Antibody substitutions against a Holdemania helix-turn-helix protein

The target is a DNA-binding helix-turn-helix protein from Holdemania: MSKEKKDHVDYCLLGQRVRRARMKLNLTQEVLAEKVGVSIPTISHIETGTNKVSLELFVSIANALNVTPDELIMDSVPKLTAFYMKDIREELKDCSPAEYKILTEMLASMKAALRRYPRNNEDE

The starting antibody Fv, with heavy chain (HC) and light chain (LC) each numbered sequentially, is: VH: QVQLVQSGSEVKKPGASVTVSCKASGYDFSELIIHWVRQAPGQGLEWIGWIPSKNPHPNYGQKFEDRVSMTRETSISTAYMELRSLRSDDTAVYYCLTKIYEGGRLFEYWGQGTLVTVSS VL: DIQMTQSPSTLSASVGDRVTITCRASQTVNIYVAWYQQKPGKAPNILIYKASNLANGVPARFSGGGSGTEFTLTISGLQPDDFATYYCQQYYDTPRTFGQGTKVEIK

Folding the sequences together gives this model.
């Protein structure tokens, strides 16, 4: 992995996560823009990665969408992936060797099934 | 039923400041976005700015940015608009309003208006 | 700022008439136009939002249309209660701006 990418924000991926979180709440771009006090084009450009979101606006968007900032920026902060794996480690830490083998086999099967039936692109 | 009740009329001299209050009832005030609009006598409508529900930083029309302050006090469900350095052309009825989107429908509620007269 | 220009400024009509008010934006506002009705001494009431959606409680004789830079409000079968001043507003960009108004008067 390139060390140089650790210090780069991928605003395209951040924008995709903003859009996804907004759509989960059934909010229009208009309503989100009103909640955070910006124009509708500002929200649209953030969601497409066209504009770099300021830190203050980024926090406001996370609060309005009731998500953590981590959920929006995790693609640009590699250590966040390790943080979310913590819950899986806690679930596995008391497994016997037999239990571990069963769980890993089931995980592999689920992964294979997901790859056989890939999801369509998300709607807006 | 959402209601917005504004403070009473004011008469001010040029150079003074005025604060108009807007008390909301019938809805969770912490979820309300408050807009301010004015209308000079015999004239059209002019948007002044708004204060969002989740971000405490109001957004003002560029014309008003140096002279207006918008705040909210959630404990008494009240929003405030202060306009400073008043001029005679600030004479207008000042309205607060809020928009609520429920069930795919827009509901919009306006205060009764507050007449501010600026004269020497 | 995005300018909204209404025409006509004043319109004389009779009960039962079909009237159309036009609003032109100085640049695209997509569909983010609202229409308001205001009677003397009263706050405005919203009629239409998103160019064509009726606000809650608005009679079906009101309709809106357009996108981009050209928008219309139509009243089909004008009633005595409809003699008022009408404003378009864009809420696509900041500052939100209103048209200058159209007064609908009894002929």
């Amino acid at each position: 992995m390139s060390k140089e990418k650790k210090d780069h924000v991928d605003y395209c991926l951040l924008g995709q996560r903003v859009r996804r979180a907004r759509m989960k709440l059934n909010l229009t771009q208009e309503v989100l823009a009103e909640k955070v006090g910006v124009s509708i084009p500002t929200i649209s450009h953030i969601e497409t990665g066209t504009n770099k979101v300021s830190l203050e606006l980024f926090v406001s968007i996370a609060n309005a969408l009731n998500v953590t900032p981590d959920e929006l920026i995790m693609d640009s902060v590699p250590k966040l992936t390790a943080f979310y794996m913590k819950d899986i480690r806690e679930e596995l830490k008391d497994c016997s060797p037999a239990e571990y083998k069963i769980l890993t086999e089931m995980l592999a099967s689920m992964k294979a099934a997901l790859r056989r039936y890939p999801r369509n692109n998300e709607d807006e | 039923q959402v209601q917005l009740v504004q403070s009473g009329s004011e008469v001010k001299k040029p150079g003074a400041s005025v604060t108009v209050s807007c008390k909301a009832s019938g809805y969770d005030f912490s979820e309300l976005i408050i807009h301010w609009v004015r209308q000079a006598p015999g004239q059209g409508l002019e948007w002044i700015g708004w204060i969002p529900s989740k971000n405490p930083h109001p957004n003002y029309g560029q014309k008003f940015e140096d002279r207006v302050s918008m705040t909210r006090e959630t404990s008494i469900s009240t929003a405030y608009m202060e306009l400073r350095s008043l001029r005679s052309d600030d004479t207008a009825v000042y309205y607060c309003l809020t928009k609520i989107y429920e069930g795919g429908r827009l509901f919009e509620y306006w205060g009764q208006g507050t007449l501010v007269t600026v004269s020497s | 700022d995005i300018q909204m220009t209404q025409s006509p400024s004043t319109l004389s009509a009779s009960v039962g008439d079909r009237v159309t008010i036009t609003c032109r934006a100085s640049q695209t506002v997509n569909i983010y136009v609202a229409w308001y009705q205001q009677k003397p001494g009263k706050a405005p009431n919203i009629l239409i939002y998103k160019a064509s959606n009726l606000a809650n409680g608005v009679p079906a004789r009101f309709s809106g249309g357009g996108s981009g830079t050209e928008f219309t409000l139509t009243i089909s079968g004008l009633q005595p209660d409809d003699f008022a001043t009408y404003y378009c507003q864009q809420y696509y960009d900041t500052p939100r701006t209103f048209g200058q108004g159209t007064k609908v008067e009894i002929k």

All structures here are predicted, and each effect reflects a computed score for the interface rather than a measurement.

Round 1. What does HC Ile33His + HC Pro52Thr, in CDR-H1 and CDR-H2, do to the starting design?

Result: Predicted binding is essentially unchanged. Neither design settles into a reliable pose, so there are no contacts to compare. The starting design remains the parent, the best design so far, on which the next round builds.

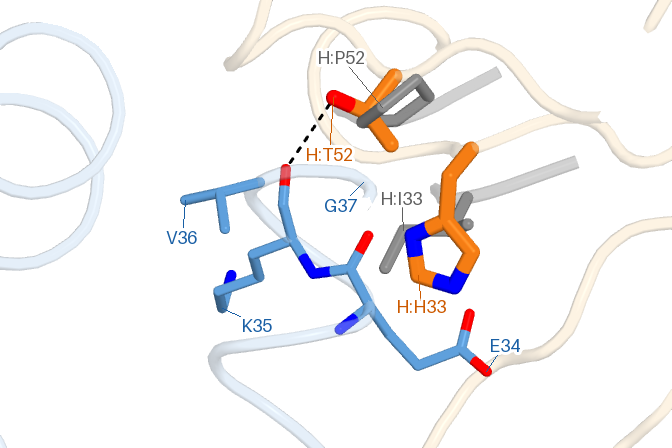
HC Ile33His + HC Pro52Thr near target Glu34, Lys35, Val36 and Gly37, with old side chains gray, new ones orange and target residues blue. Each close-up shows one of several predicted models, with close polar atoms joined by dashes; a bond that most other predictions lack is treated as absent in the text.

Round 2. How does HC Ser30Thr + LC Asn30Asp, in CDR-H1 and CDR-L1, fare?

Result: The pair is predicted to boost binding and becomes the parent. One substitution adds a methyl group and the other a negative charge. Neither new residue touches the target consistently, so the contacts do not explain the gain, and neither can be credited alone.

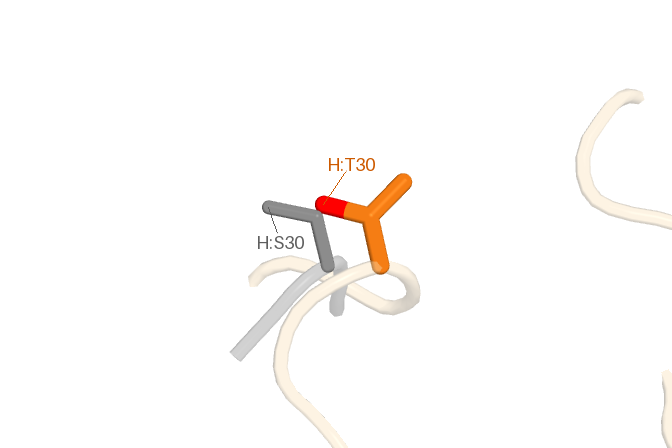
HC Ser30Thr, with no target residue near enough to draw.

Round 3. What follows from LC Arg96Asn in CDR-L3?

Result: The variant scores below the parent and is dropped. LC Arg96 forms a salt bridge with Glu34, on a target helix. Asparagine is shorter and neutral, and with it the model cannot place the antibody confidently. This parent probably relies on arginine's reach or charge.

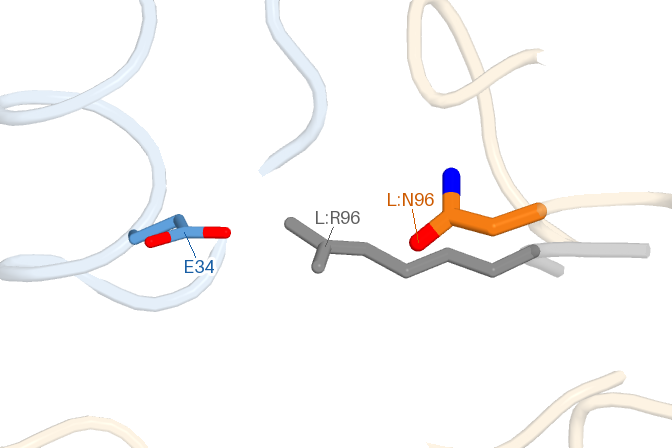
LC Arg96Asn with target Glu34.

Round 4. What is the effect of HC Glu31Asp + LC Tyr92Gln, in CDR-H1 and CDR-L3?

Result: Binding is predicted to weaken, and the parent stays. HC Glu31 only grazes target Lys35, while LC Tyr92 packs against target Pro41 and makes a backbone-to-backbone hydrogen bond with target Ile40. The variant has no dependable pose. Losing the ring is a plausible cause, though the shortened acid may also contribute.

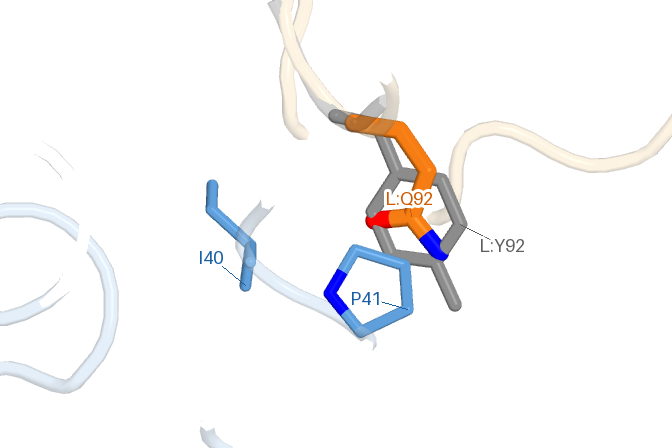
LC Tyr92Gln beside target Ile40 and Pro41, with the variant overlaid on the parent's pose.

Round 5. How does HC Tyr101Arg + LC Tyr32Met, in CDR-H3 and CDR-L1, compare?

Result: It scores far below the parent and is set aside. HC Tyr101 hydrogen-bonds to target Glu30 and Glu34 and packs against target Glu30 and Val31. LC Tyr32 lies against target Glu30 and Ile40. With both rings replaced by flexible chains, the pose becomes uncertain. Arginine might seem suited to the glutamates, but its charge does not rescue this pair.

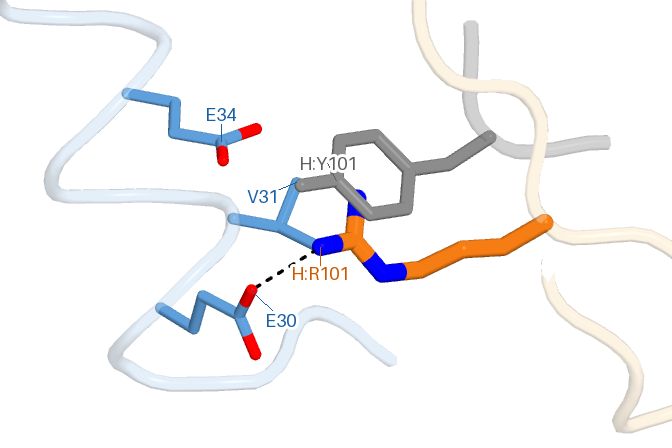
HC Tyr101Arg with target Glu30, Val31 and Glu34.

Round 6. What happens with HC Pro52Phe in CDR-H2?

Result: This substitution is predicted to diminish binding and is not kept. HC Pro52 nestles against target Val36 and Gly37, where a helix gives way to a loop. With phenylalanine, no reliable pose emerges. The larger ring may crowd this spot, or the binder's loop may need proline's rigidity.

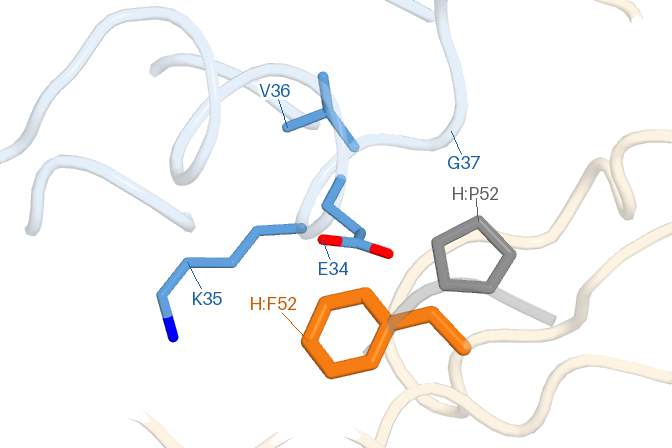
HC Pro52Phe near target Glu34, Lys35, Val36 and Gly37, with the variant overlaid on the parent's pose.

Round 7. What does HC Ile33Ser do in CDR-H1?

Result: It is predicted to strengthen binding greatly, giving a new parent. Isoleucine packs against target Glu34 and Lys35. Serine still packs against Glu34 and adds a hydrogen bond to its backbone, so a small polar side chain seems to suit this close approach. The gain comes even though Glu34 loses a salt bridge with HC Lys99 and a hydrogen bond with HC Tyr101.

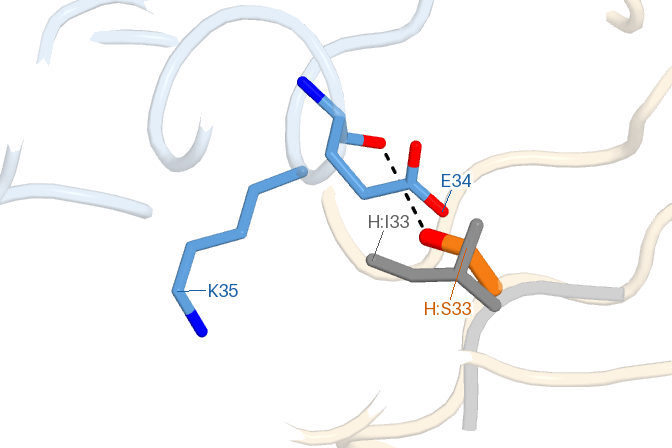
HC Ile33Ser with target Glu34 and Lys35.

Round 8. Where does HC Lys99Asn, in CDR-H3, leave the design?

Result: The variant scores about level with the parent, which stays. Lysine now just brushes target Glu34, whereas asparagine hydrogen-bonds to it. Meanwhile, target Glu30 loses its hydrogen bond and packing with HC Tyr101, and its packing with LC Tyr91. These changes may cancel out.

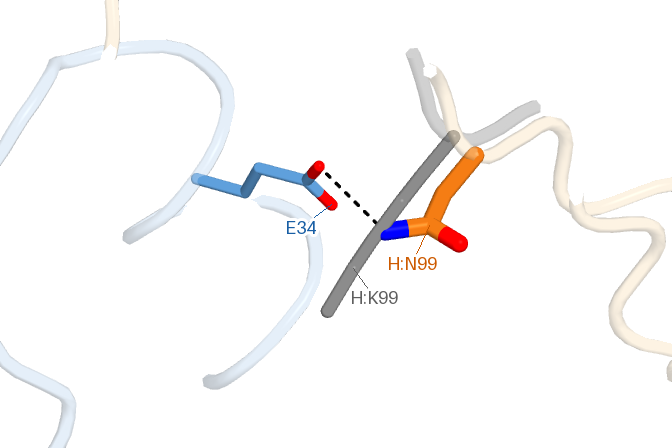
HC Lys99Asn with target Glu34.

Round 9. What comes of LC Tyr92Asp + LC Arg96Leu, both in CDR-L3?

Result: Predicted binding falls sharply, so the pair is discarded. In the parent, LC Tyr92 contacts target Ile40 and Pro41, and LC Arg96 pairs with target Glu34. The variant cannot be placed with confidence. Trading a ring for an acid and removing a positive charge could both hurt beside this partly nonpolar, partly acidic surface.

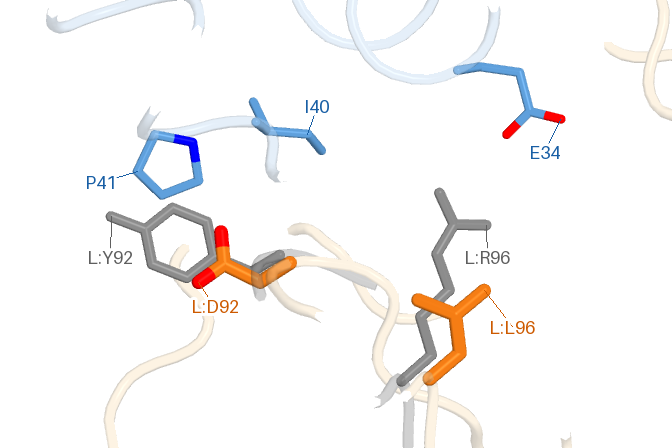
LC Tyr92Asp + LC Arg96Leu with target Glu34, Ile40 and Pro41.

Round 10. What about LC Tyr92Ala on its own?

Result: Alanine is predicted to weaken binding, and tyrosine stays. The backbone hydrogen bond with target Ile40 survives, but packing against target Pro41 disappears, as does a hydrogen bond from HC Trp50 to the backbone of target Glu34. The tyrosine side chain therefore seems to contribute something beyond the backbone bond.

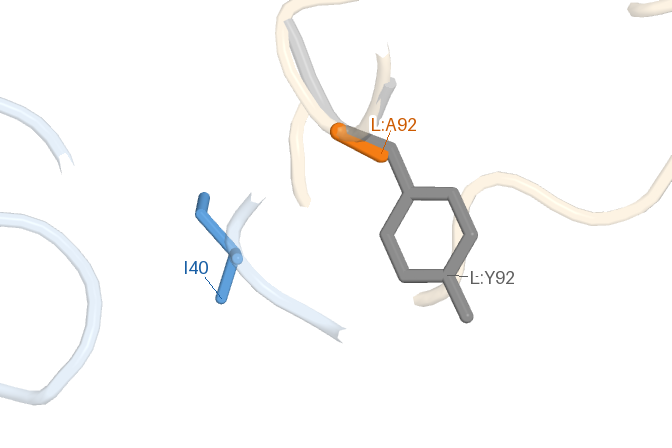
LC Tyr92Ala beside target Ile40, with the parent overlaid on the variant's pose.

Round 11. How does HC Lys99Asn + LC Tyr91Phe, in CDR-H3 and CDR-L3, perform?

Result: The pair scores above the parent and replaces it. HC Asn99 again hydrogen-bonds to target Glu34. Without its hydroxyl, the LC 91 ring keeps packing against target Ile40 but leaves target Glu30. HC Tyr101 also leaves Glu30 and regains its hydrogen bond to Glu34, while LC Lys50 moves against Glu30. The LC Arg96 salt bridge is lost, so it appears dispensable in this arrangement. Because HC Lys99Asn alone makes no clear difference, phenylalanine probably tips the balance, although it may need the asparagine to do so.

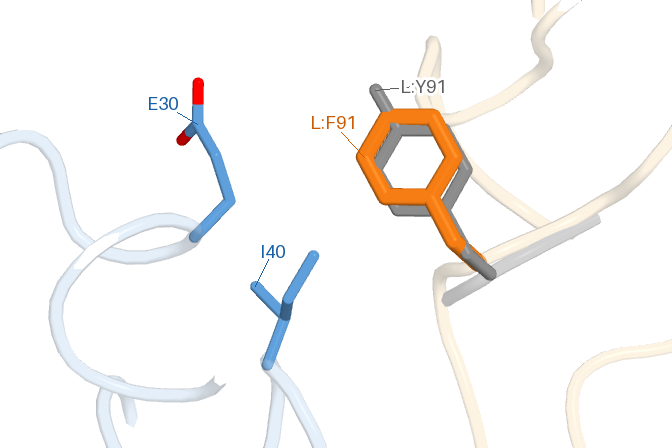
LC Tyr91Phe with target Glu30 and Ile40.

Round 12. What is the outcome of HC Ser33Asn + HC Asn99Lys, in CDR-H1 and CDR-H3?

Result: The pair is predicted to diminish binding severely and is not carried forward. HC Asn33 packs against target Glu34 but lacks serine's bond to its backbone. HC Lys99 makes only glancing contact, and HC Tyr101 loses its bond to Glu34 too. This thinning of the hydrogen-bond network likely explains the drop, though the substitutions cannot be separated.

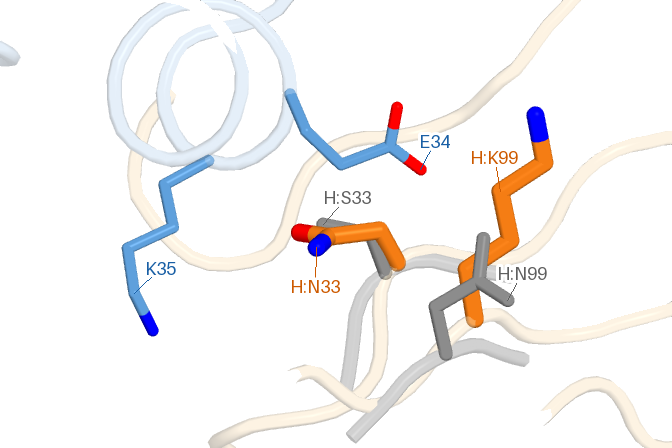
HC Ser33Asn + HC Asn99Lys with target Glu34 and Lys35.

Round 13. How does the design respond to HC Tyr101Asp + LC Tyr32Lys, in CDR-H3 and CDR-L1?

Result: It scores far below the parent, which is retained. HC Tyr101 packs against target Val31 and bonds to target Glu34, and LC Tyr32 covers target Glu30 and Ile40. No trustworthy pose remains without them. Aspartate could repel the glutamates, but the feature shared with round 5 is the loss of both rings, suggesting that at least one matters.

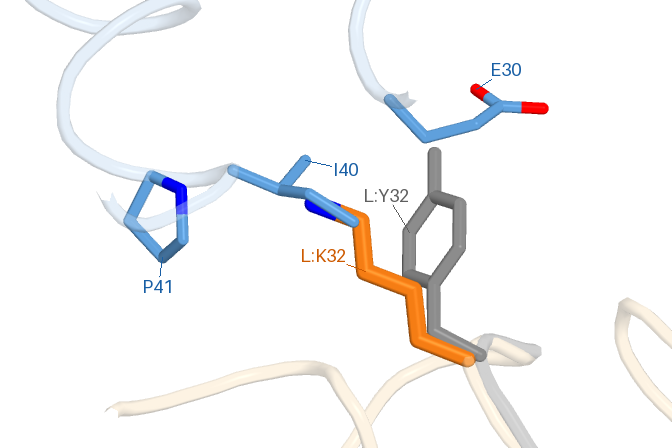
LC Tyr32Lys near target Glu30, Ile40 and Pro41, with the variant overlaid on the parent's pose.

Round 14. What does LC Tyr92Ile do in CDR-L3?

Result: Isoleucine is predicted to weaken binding and is not adopted. It keeps both the backbone bond with target Ile40 and the packing against target Pro41, and LC Asp93 gains contact with target Ser39. These contacts do not account for the decline. Perhaps a flat aromatic ring fits proline better than any alternative tried.

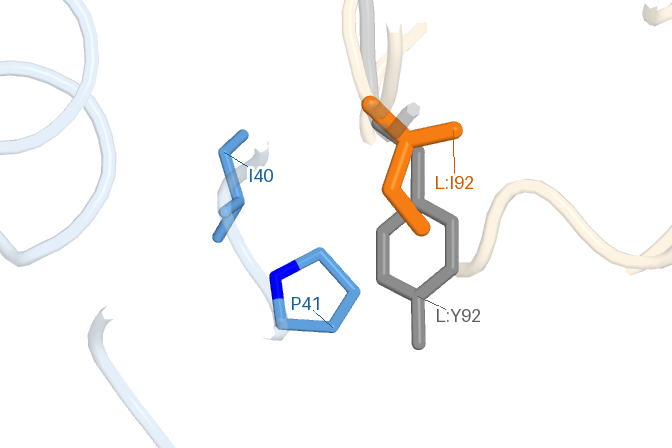
LC Tyr92Ile with target Ile40 and Pro41.

The best design comes from round 11 and carries HC Ser30Thr + HC Ile33Ser + HC Lys99Asn + LC Asn30Asp + LC Tyr91Phe. It scores far above the start, with moderate confidence in its predicted interface.

Its sequence is: VH: QVQLVQSGSEVKKPGASVTVSCKASGYDFTELSIHWVRQAPGQGLEWIGWIPSKNPHPNYGQKFEDRVSMTRETSISTAYMELRSLRSDDTAVYYCLTNIYEGGRLFEYWGQGTLVTVSS VL: DIQMTQSPSTLSASVGDRVTITCRASQTVDIYVAWYQQKPGKAPNILIYKASNLANGVPARFSGGGSGTEFTLTISGLQPDDFATYYCQQFYDTPRTFGQGTKVEIK

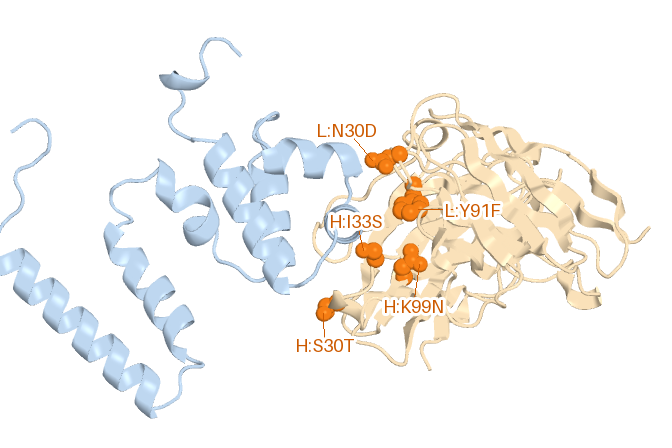
The final complex, with the target pale blue, the binder pale orange and side chains that differ from the start as orange spheres.

The predictions favor surrounding target Glu34 with hydrogen-bond donors: a small serine at HC 33 and HC Trp50 for its backbone, joined by HC His35, Asn99 and Tyr101. Compact HC Pro52 suits target Val36 and Gly37, where HC Asn55 and Asn59 bond to the backbone. Aromatic rings are favored at LC 32, 91 and 92 around target Ile40 and Pro41, and at HC 101 against target Val31. Salt bridges from HC Glu31 to target Lys35 and from LC Lys50 to target Glu30 complete the modelled site, though neither is tested in isolation.

The predictions argue against bulk at HC 33 or 52, replacing LC Tyr92, and removing the HC 101 and LC 32 rings together. They also favor keeping LC Arg96, since both variants lacking it score lower, even though its salt bridge is absent from the final model.